# Substitutions in a minibinder against CspA

The target was cold shock-like protein CspA from Burkholderiales.

Target sequence: MGIGIVKWFNDAKGFGFIEPEEGGEDVFAHFSAIQMDGFRTLKQGSKVTFDLVQGPKGKLAQNIQLLEPRPPRAERSPRPPSASEPGTAAYAE

Starting binder sequence: GNESEKVVEKKVKEILEELEDVIDDLVEVLKDIKKKNGSKAAERMIDVAADVIVEDAAEELGITNDKAIKKAKKVVTDRLKKRVNS

This is the structural model for those sequences.
Amino acid sequence: MGIGIVKWFNDAKGFGFIEPEEGGEDVFAHFSAIQMDGFRTLKQGSKVTFDLVQGPKGKLAQNIQLLEPRPPRAERSPRPPSASEPGTAAYAE
Amino acid sequence: GNESEKVVEKKVKEILEELEDVIDDLVEVLKDIKKKNGSKAAERMIDVAADVIVEDAAEELGITNDKAIKKAKKVVTDRLKKRVNS
Repeated sequence: MGIGIVKWFNDAKGFGFIEPEEGGEDVFAHFSAIQMDGFRTLKQGSKVTFDLVQGPKGKLAQNIQLLEPRPPRAERSPRPPSASEPGTAAYAE
Repeated sequence: GNESEKVVEKKVKEILEELEDVIDDLVEVLKDIKKKNGSKAAERMIDVAADVIVEDAAEELGITNDKAIKKAKKVVTDRLKKRVNS
């Protein structure tokens, strides 16, 4: 498993290359290996994770996933920071 | 025979025409890979890319002739290697 930057991706033909961040040889990326809903494409410069797999002619990226550029939000579910019954301070902690 | 060979050549030409524009862009990217990672790395990428893009083009065109597909892969591979190394 590796982290890389999308070097180039052709939307019309559905393939491109990923440059590994830790160095080494660039890796071929096909749209069918991209893990996302909807139209599977990559933007040049996007950071991704991928698995390096030995294909018949050379190495391929598989299980390509975008690394989120933004951290998760503060609320993953409606956990009320404002249960807001101080008298209840029932959860005591 | 000769007719069989002409059918193969026609299908090869169709595949190459489908890939014509992307081959030009691919040469530019592969030259950058060669400069960065060396000639052997670029050649491995050419082999992978030619294999995949020819199969995709053949599928899109409805071409199932194995001789045509194999020949198209060789043509694309040779063309990419020649242009990247020149």

All structures and outcomes here came from computational prediction, not from measurement.

## Mutant 1

K36V+I53M changed binder K36 in helix 2, which formed a salt bridge with target E19, and binder I53 in helix 3, which rested on target F15. The mutant was predicted to bind about as tightly as the starting design, which remained the current lead. V36 made no lasting contact, while M53 still met target F15. The salt bridge may have been dispensable, unless methionine offset its loss.

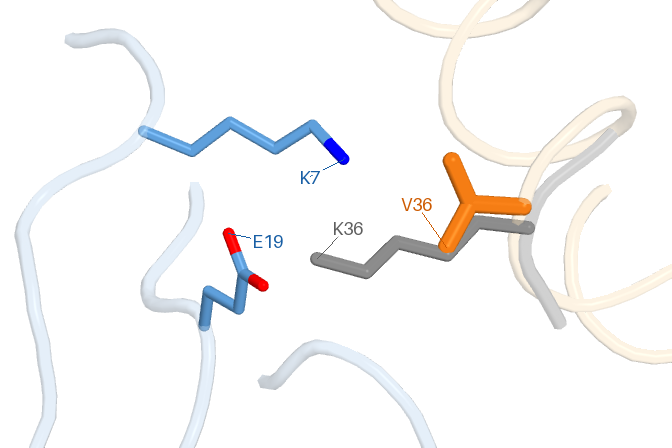
K36V near target K7 and E19, with the old side chain gray, the new one orange and target residues blue. Throughout, dashed lines are the polar contacts of just the one model drawn; some don't hold up in repeat predictions, and the text doesn't count them.

## Mutant 2

E18T+D25P+D47P+D56K replaced acidic binder residues: E18 had paired with target K13, D25 grazed W8 and N10, D47 lay against K57, and D56 hydrogen-bonded to H30. According to the prediction, the binder became far worse at holding the target. No reliable complex emerged. Prolines probably disrupted helices 2 and 3, though the charge changes could also have mattered.

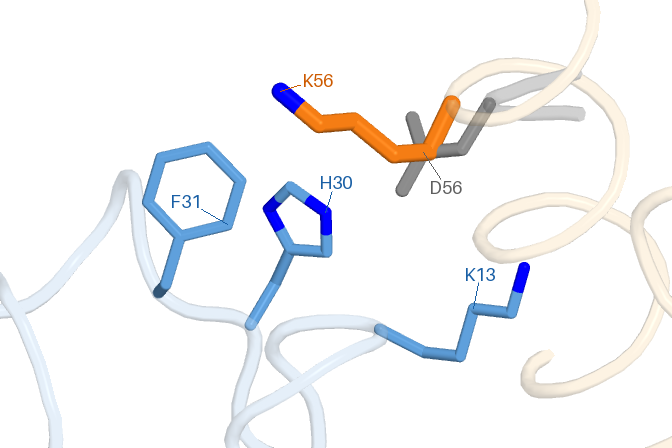
D56K near target K13, H30 and F31.

## Mutant 3

V22G+I33M+D47N altered binder contacts with target K13 and F15 (V22), F17 and D26 (I33), and K57 (D47). With these in place, modelled binding was weaker. M33 kept its partners, but G22 and N47 only brushed the target, and binder N37 lost its hydrogen bonds to the target backbone. Glycine plausibly cost both packing and helix stability.

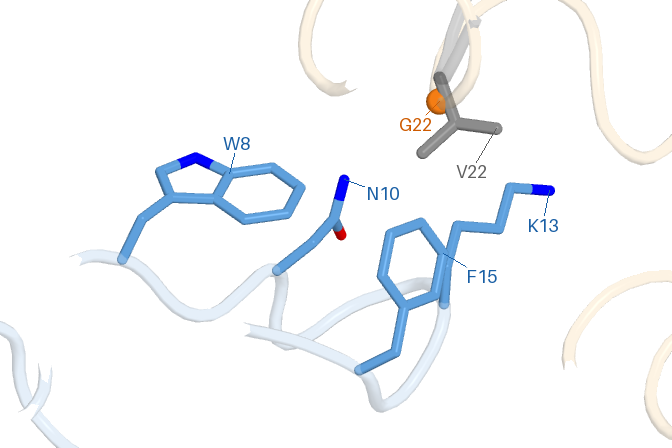
V22G near target W8, N10, K13 and F15.

## Mutant 4

K36R+M45P+D51N changed the binder's partners for target E19 (K36) and K57 (D51), along with M45, which sat against target F17, V27 and F28. Per the model, recognition was probably severely impaired. The binder could not be placed with confidence. Proline was the likeliest cause, since it would remove hydrophobic bulk and break a backbone hydrogen bond in helix 3.

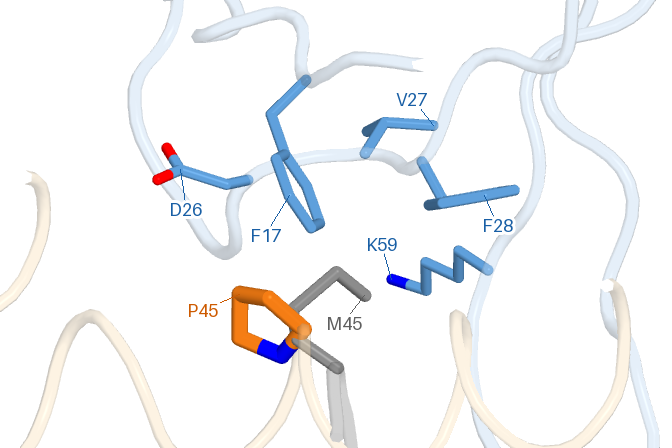
M45P near target F17, V27 and F28.

## Mutant 5

E18F+K36A+V48A replaced the binder's salt-bridge partners for target K13 and E19 and shortened V48, which touched target F28, K57, G58 and L60. Predicted binding was far looser than the current lead's. There was no dependable structure to inspect, but losing charge pairing and hydrophobic packing together may have been too costly.

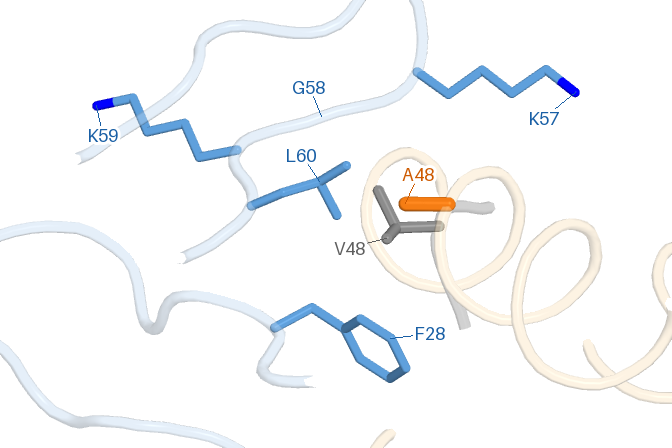
V48A near target F28, K57, G58 and L60.

## Mutant 6

D25E+V48M+D56E lengthened three binder side chains. D25 had grazed target W8 and N10, V48 sat by F28, and D56 hydrogen-bonded to H30. According to the prediction, the mutant held the target better, and it became the current lead.

Binder E25 now lay against target W8 and hydrogen-bonded to N10. M48 kept target F28, K57 and G58 but not L60, while E56 lost the hydrogen bond. Glutamate's longer reach at position 25 plausibly helped, although no substitution was tested alone.

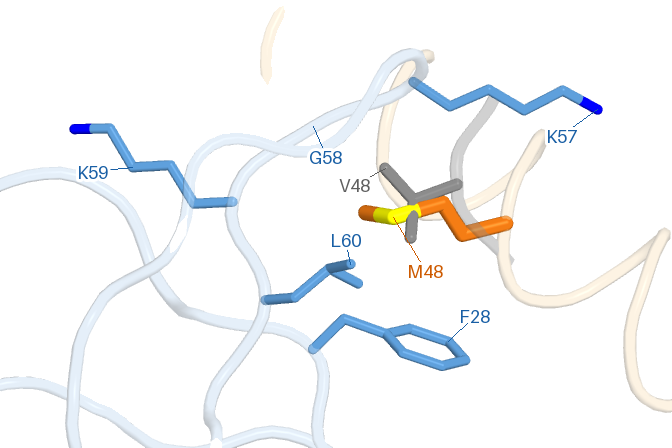
V48M near target F28, K57, G58 and L60.

## Mutant 7

E18L+L26V+V29M+I33V changed binder E18, paired with target K13, and three helix 2 residues that together covered target W8, F15 and F17. With these in place, modelled binding was much worse. L18 lost the salt bridge, V26 and V33 no longer reached target F17, and M29 kept its partners. Lost charge pairing and a reshaped helix face could both have contributed.

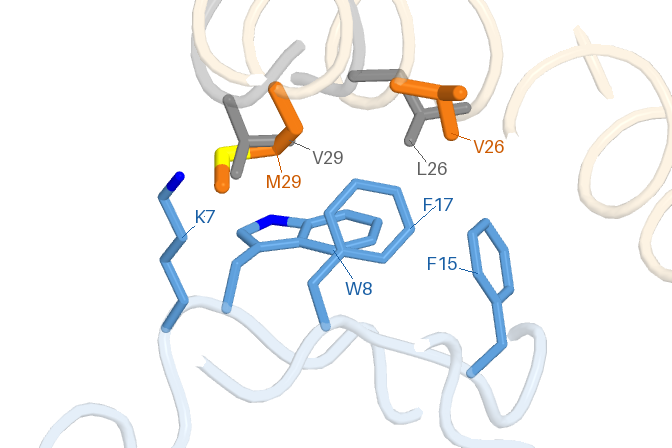
V29M and L26V near target K7, W8, F15 and F17.

## Mutant 8

L19D+I33S+M48I+A49I changed binder residues that grazed target K13 (L19) or touched F17 and D26 (I33), F28, K57 and G58 (M48), and F15 (A49). Per the model, recognition was probably about unchanged, and the current lead stayed. D19 took over binder E18's salt bridge to target K13, and I49 added target F17, while S33 and I48 lost contacts. Gains and losses may have cancelled.

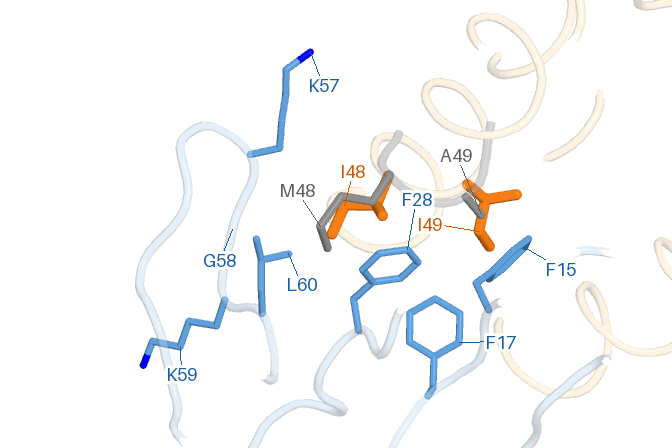
M48I and A49I near target F15, F17, F28 and K57.

## Mutant 9

V22R+E56D replaced binder V22, which leaned on target K13, and reverted E56, which skimmed target K13, H30 and F31. The mutant was predicted to bind far more loosely than the current lead. R22 still met target K13, but binder E18 lost its salt bridge there, and D56 had no stable contact. Placing a positive charge beside that lysine was probably unfavorable.

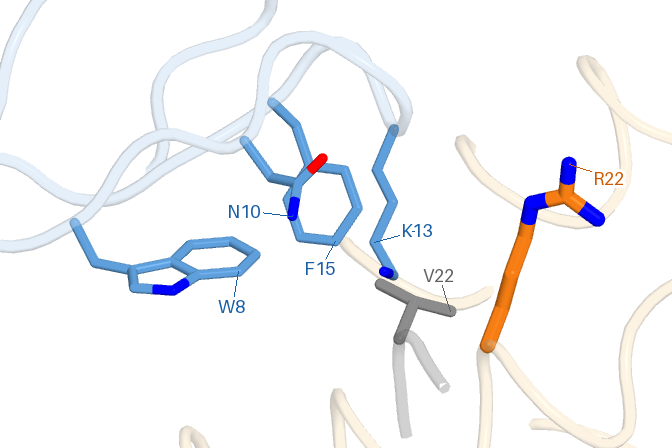
V22R near target W8, N10, K13 and F15.

## Mutant 10

K11R+L26A+M45L+E59Y changed binder L26, lying on target W8, F15 and F17, and M45, lying on target F17, V27 and F28. Binder K11 and E59 had no lasting contacts. According to the prediction, the mutant was far better at holding the target, and it became the current lead.

L45 met target F17, D26 and F28. A26 only grazed the target, binder L30 reached target F17, and R11 and Y59 stayed off the interface. Alanine and leucine may have let the helices settle better on the aromatic rings, but the contacts did not explain so large a gain.

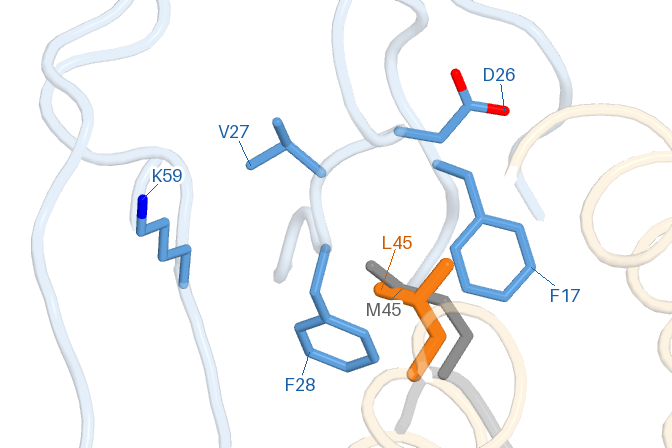
M45L near target F17, D26, V27 and F28.

## Mutant 11

L30W+D47E enlarged binder L30, against target F17, and D47, against target K57. With both in place, computed binding was much worse. W30 still touched target F17, but E47 scarcely reached K57, and binder I53 and E56 lost target K13. The bulky indole may have shifted how the helices sat.

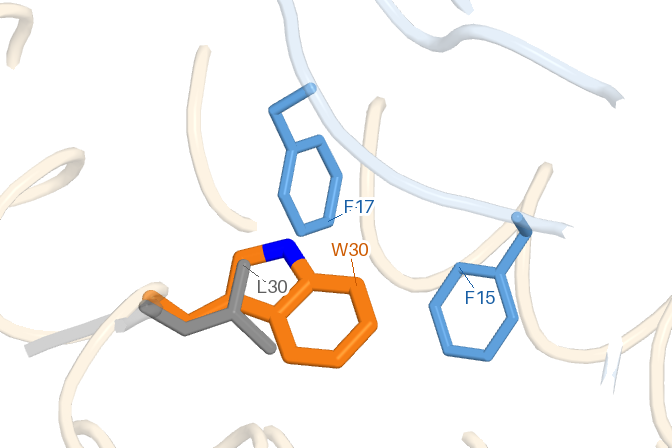
L30W near target F15 and F17.

## Mutant 12

L19G+K36Y+L45D altered binder contacts with target K13 (L19), E19 and D26 (K36), and F17, D26 and F28 (L45). Per the model, recognition probably suffered badly. No trustworthy complex was obtained. Aspartate would put a charge against the target's phenylalanines and beside its acidic D26, a plausible cause among the three.

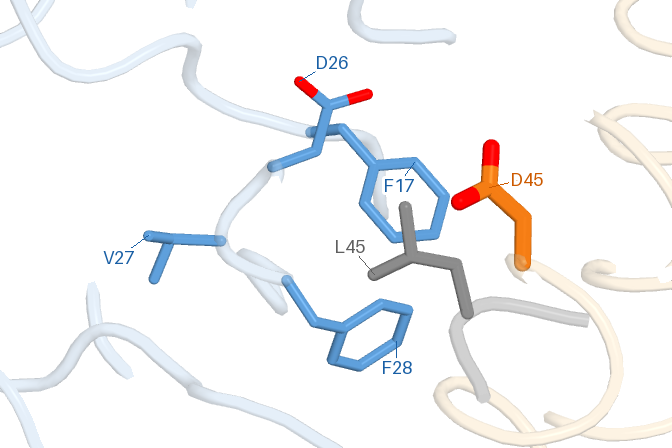
L45D near target F17, D26, V27 and F28.

## Mutant 13

E25M+V29S+R44T+L45Y changed binder E25 and V29, both on target W8, binder R44, paired with the target's own E25, and binder L45, on target F17 and F28. Predicted binding was far looser than the current lead's. The binder's placement was uncertain. Lost polar bonds, poorer packing by serine and crowding by tyrosine were all possible reasons.

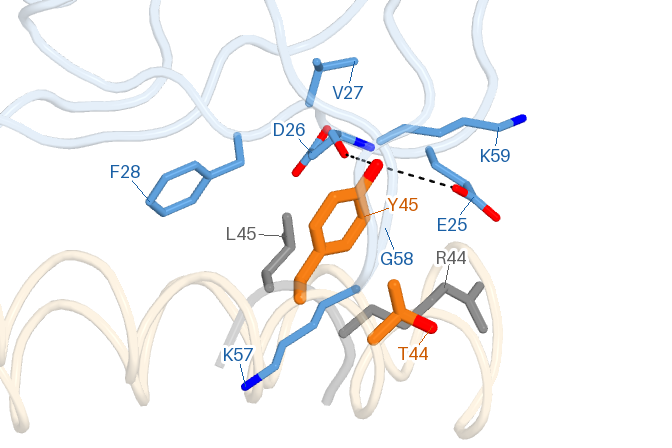
L45Y and R44T near target E25, D26, V27 and F28.

## Mutant 14

L45F+V52A changed binder L45, against target F17, D26 and F28, and V52, against target F28 and H30. According to the prediction, the binder held the target far less well. F45 lost target F28, A52 traded H30 for F15, and binder L30 came off target F17. A ring may have fitted poorly at position 45, though shrinking V52 could share the blame.

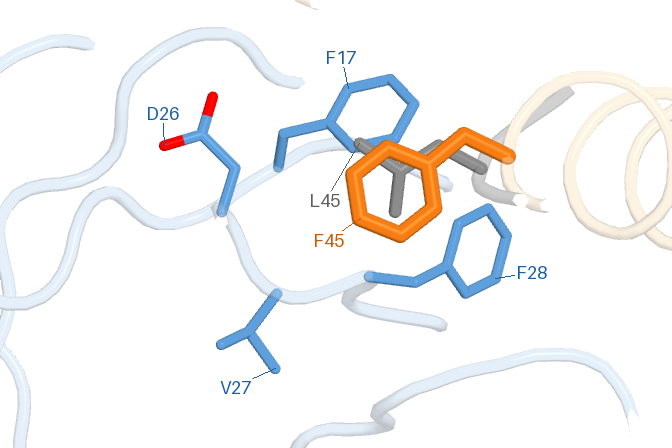
L45F near target F17, D26, V27 and F28.

## Mutant 15

K36R+L61K changed binder K36, which paired with target E19 and D26 close to the like-charged K7, and binder L61, which had no stable contact. With both in place, modelled binding improved, and this mutant became the current lead.

R36 kept the same partners and K61 stayed off the target. Binder E25 gained a hydrogen bond to target W8, A26 reached W8 and V52 reached F15, while binder E18 and L19 left target K13. Arginine's broad charged group may span the two carboxylates better, but the contacts did not settle the cause.

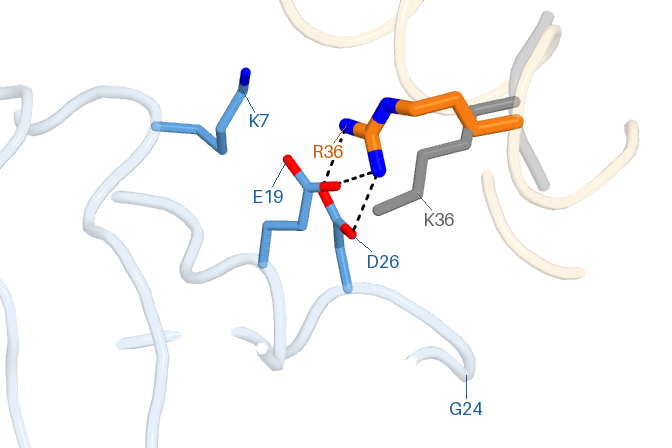
K36R near target K7, E19 and D26.

## Mutant 16

E25V+D32Q+E60Y neutralized binder residues that hydrogen-bonded to target W8 (E25), grazed K7 (D32) and formed a salt bridge with K13 (E60). Per the model, recognition was probably greatly impaired. V25 touched target W8 without the hydrogen bond, Q32 still grazed K7, and Y60 made no lasting contact. The lost polar bonds plausibly mattered, even though binder E18 paired with target K13 again.

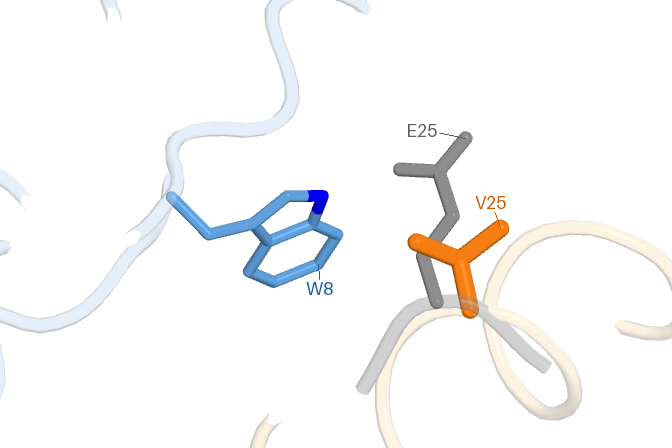
E25V near target W8, with the old binder laid onto the new pose.

## The final design

Mutant 15 was the best overall and was predicted to bind far better than the start. It carried K11R+D25E+L26A+K36R+M45L+V48M+D56E+E59Y+L61K.

Final binder sequence: GNESEKVVEKRVKEILEELEDVIDEAVEVLKDIKKRNGSKAAERLIDMAADVIVEEAAYEKGITNDKAIKKAKKVVTDRLKKRVNS

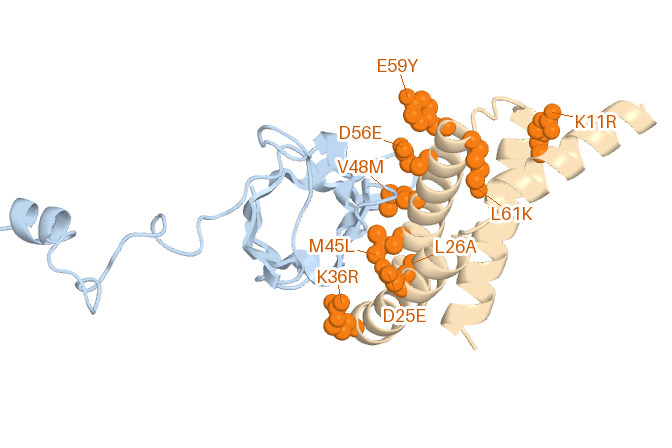
The final complex, with the target pale blue, the binder pale orange and side chains that differ from the start as orange spheres.

## What the predictions favored

The predictions favored an aliphatic surface over the target's aromatic W8, F15, F17 and F28. Binder V22, A26, V29, L30 and I33 supplied it from helix 2, and L45, M48, A49, V52 and I53 from helix 3. Fit seemed to matter more than bulk: the large gain included alanine at 26 and leucine at 45.

Around that core, they favored complementary polar side chains. Binder E25 hydrogen-bonded to target W8, and binder N37 to the backbone of target G24 and D26. Binder R36 and R44 faced the target's acidic E19, D26 and E25, while binder D51 and E60 paired with target K57 and K13.

The predictions disfavored binders with proline in the interface helices, aromatic rings at 30 or 45, aspartate at 45, glycine or arginine at 22, or a hydrophobic residue at 25. Every mutant combined substitutions, so these preferences at single positions remained inferences.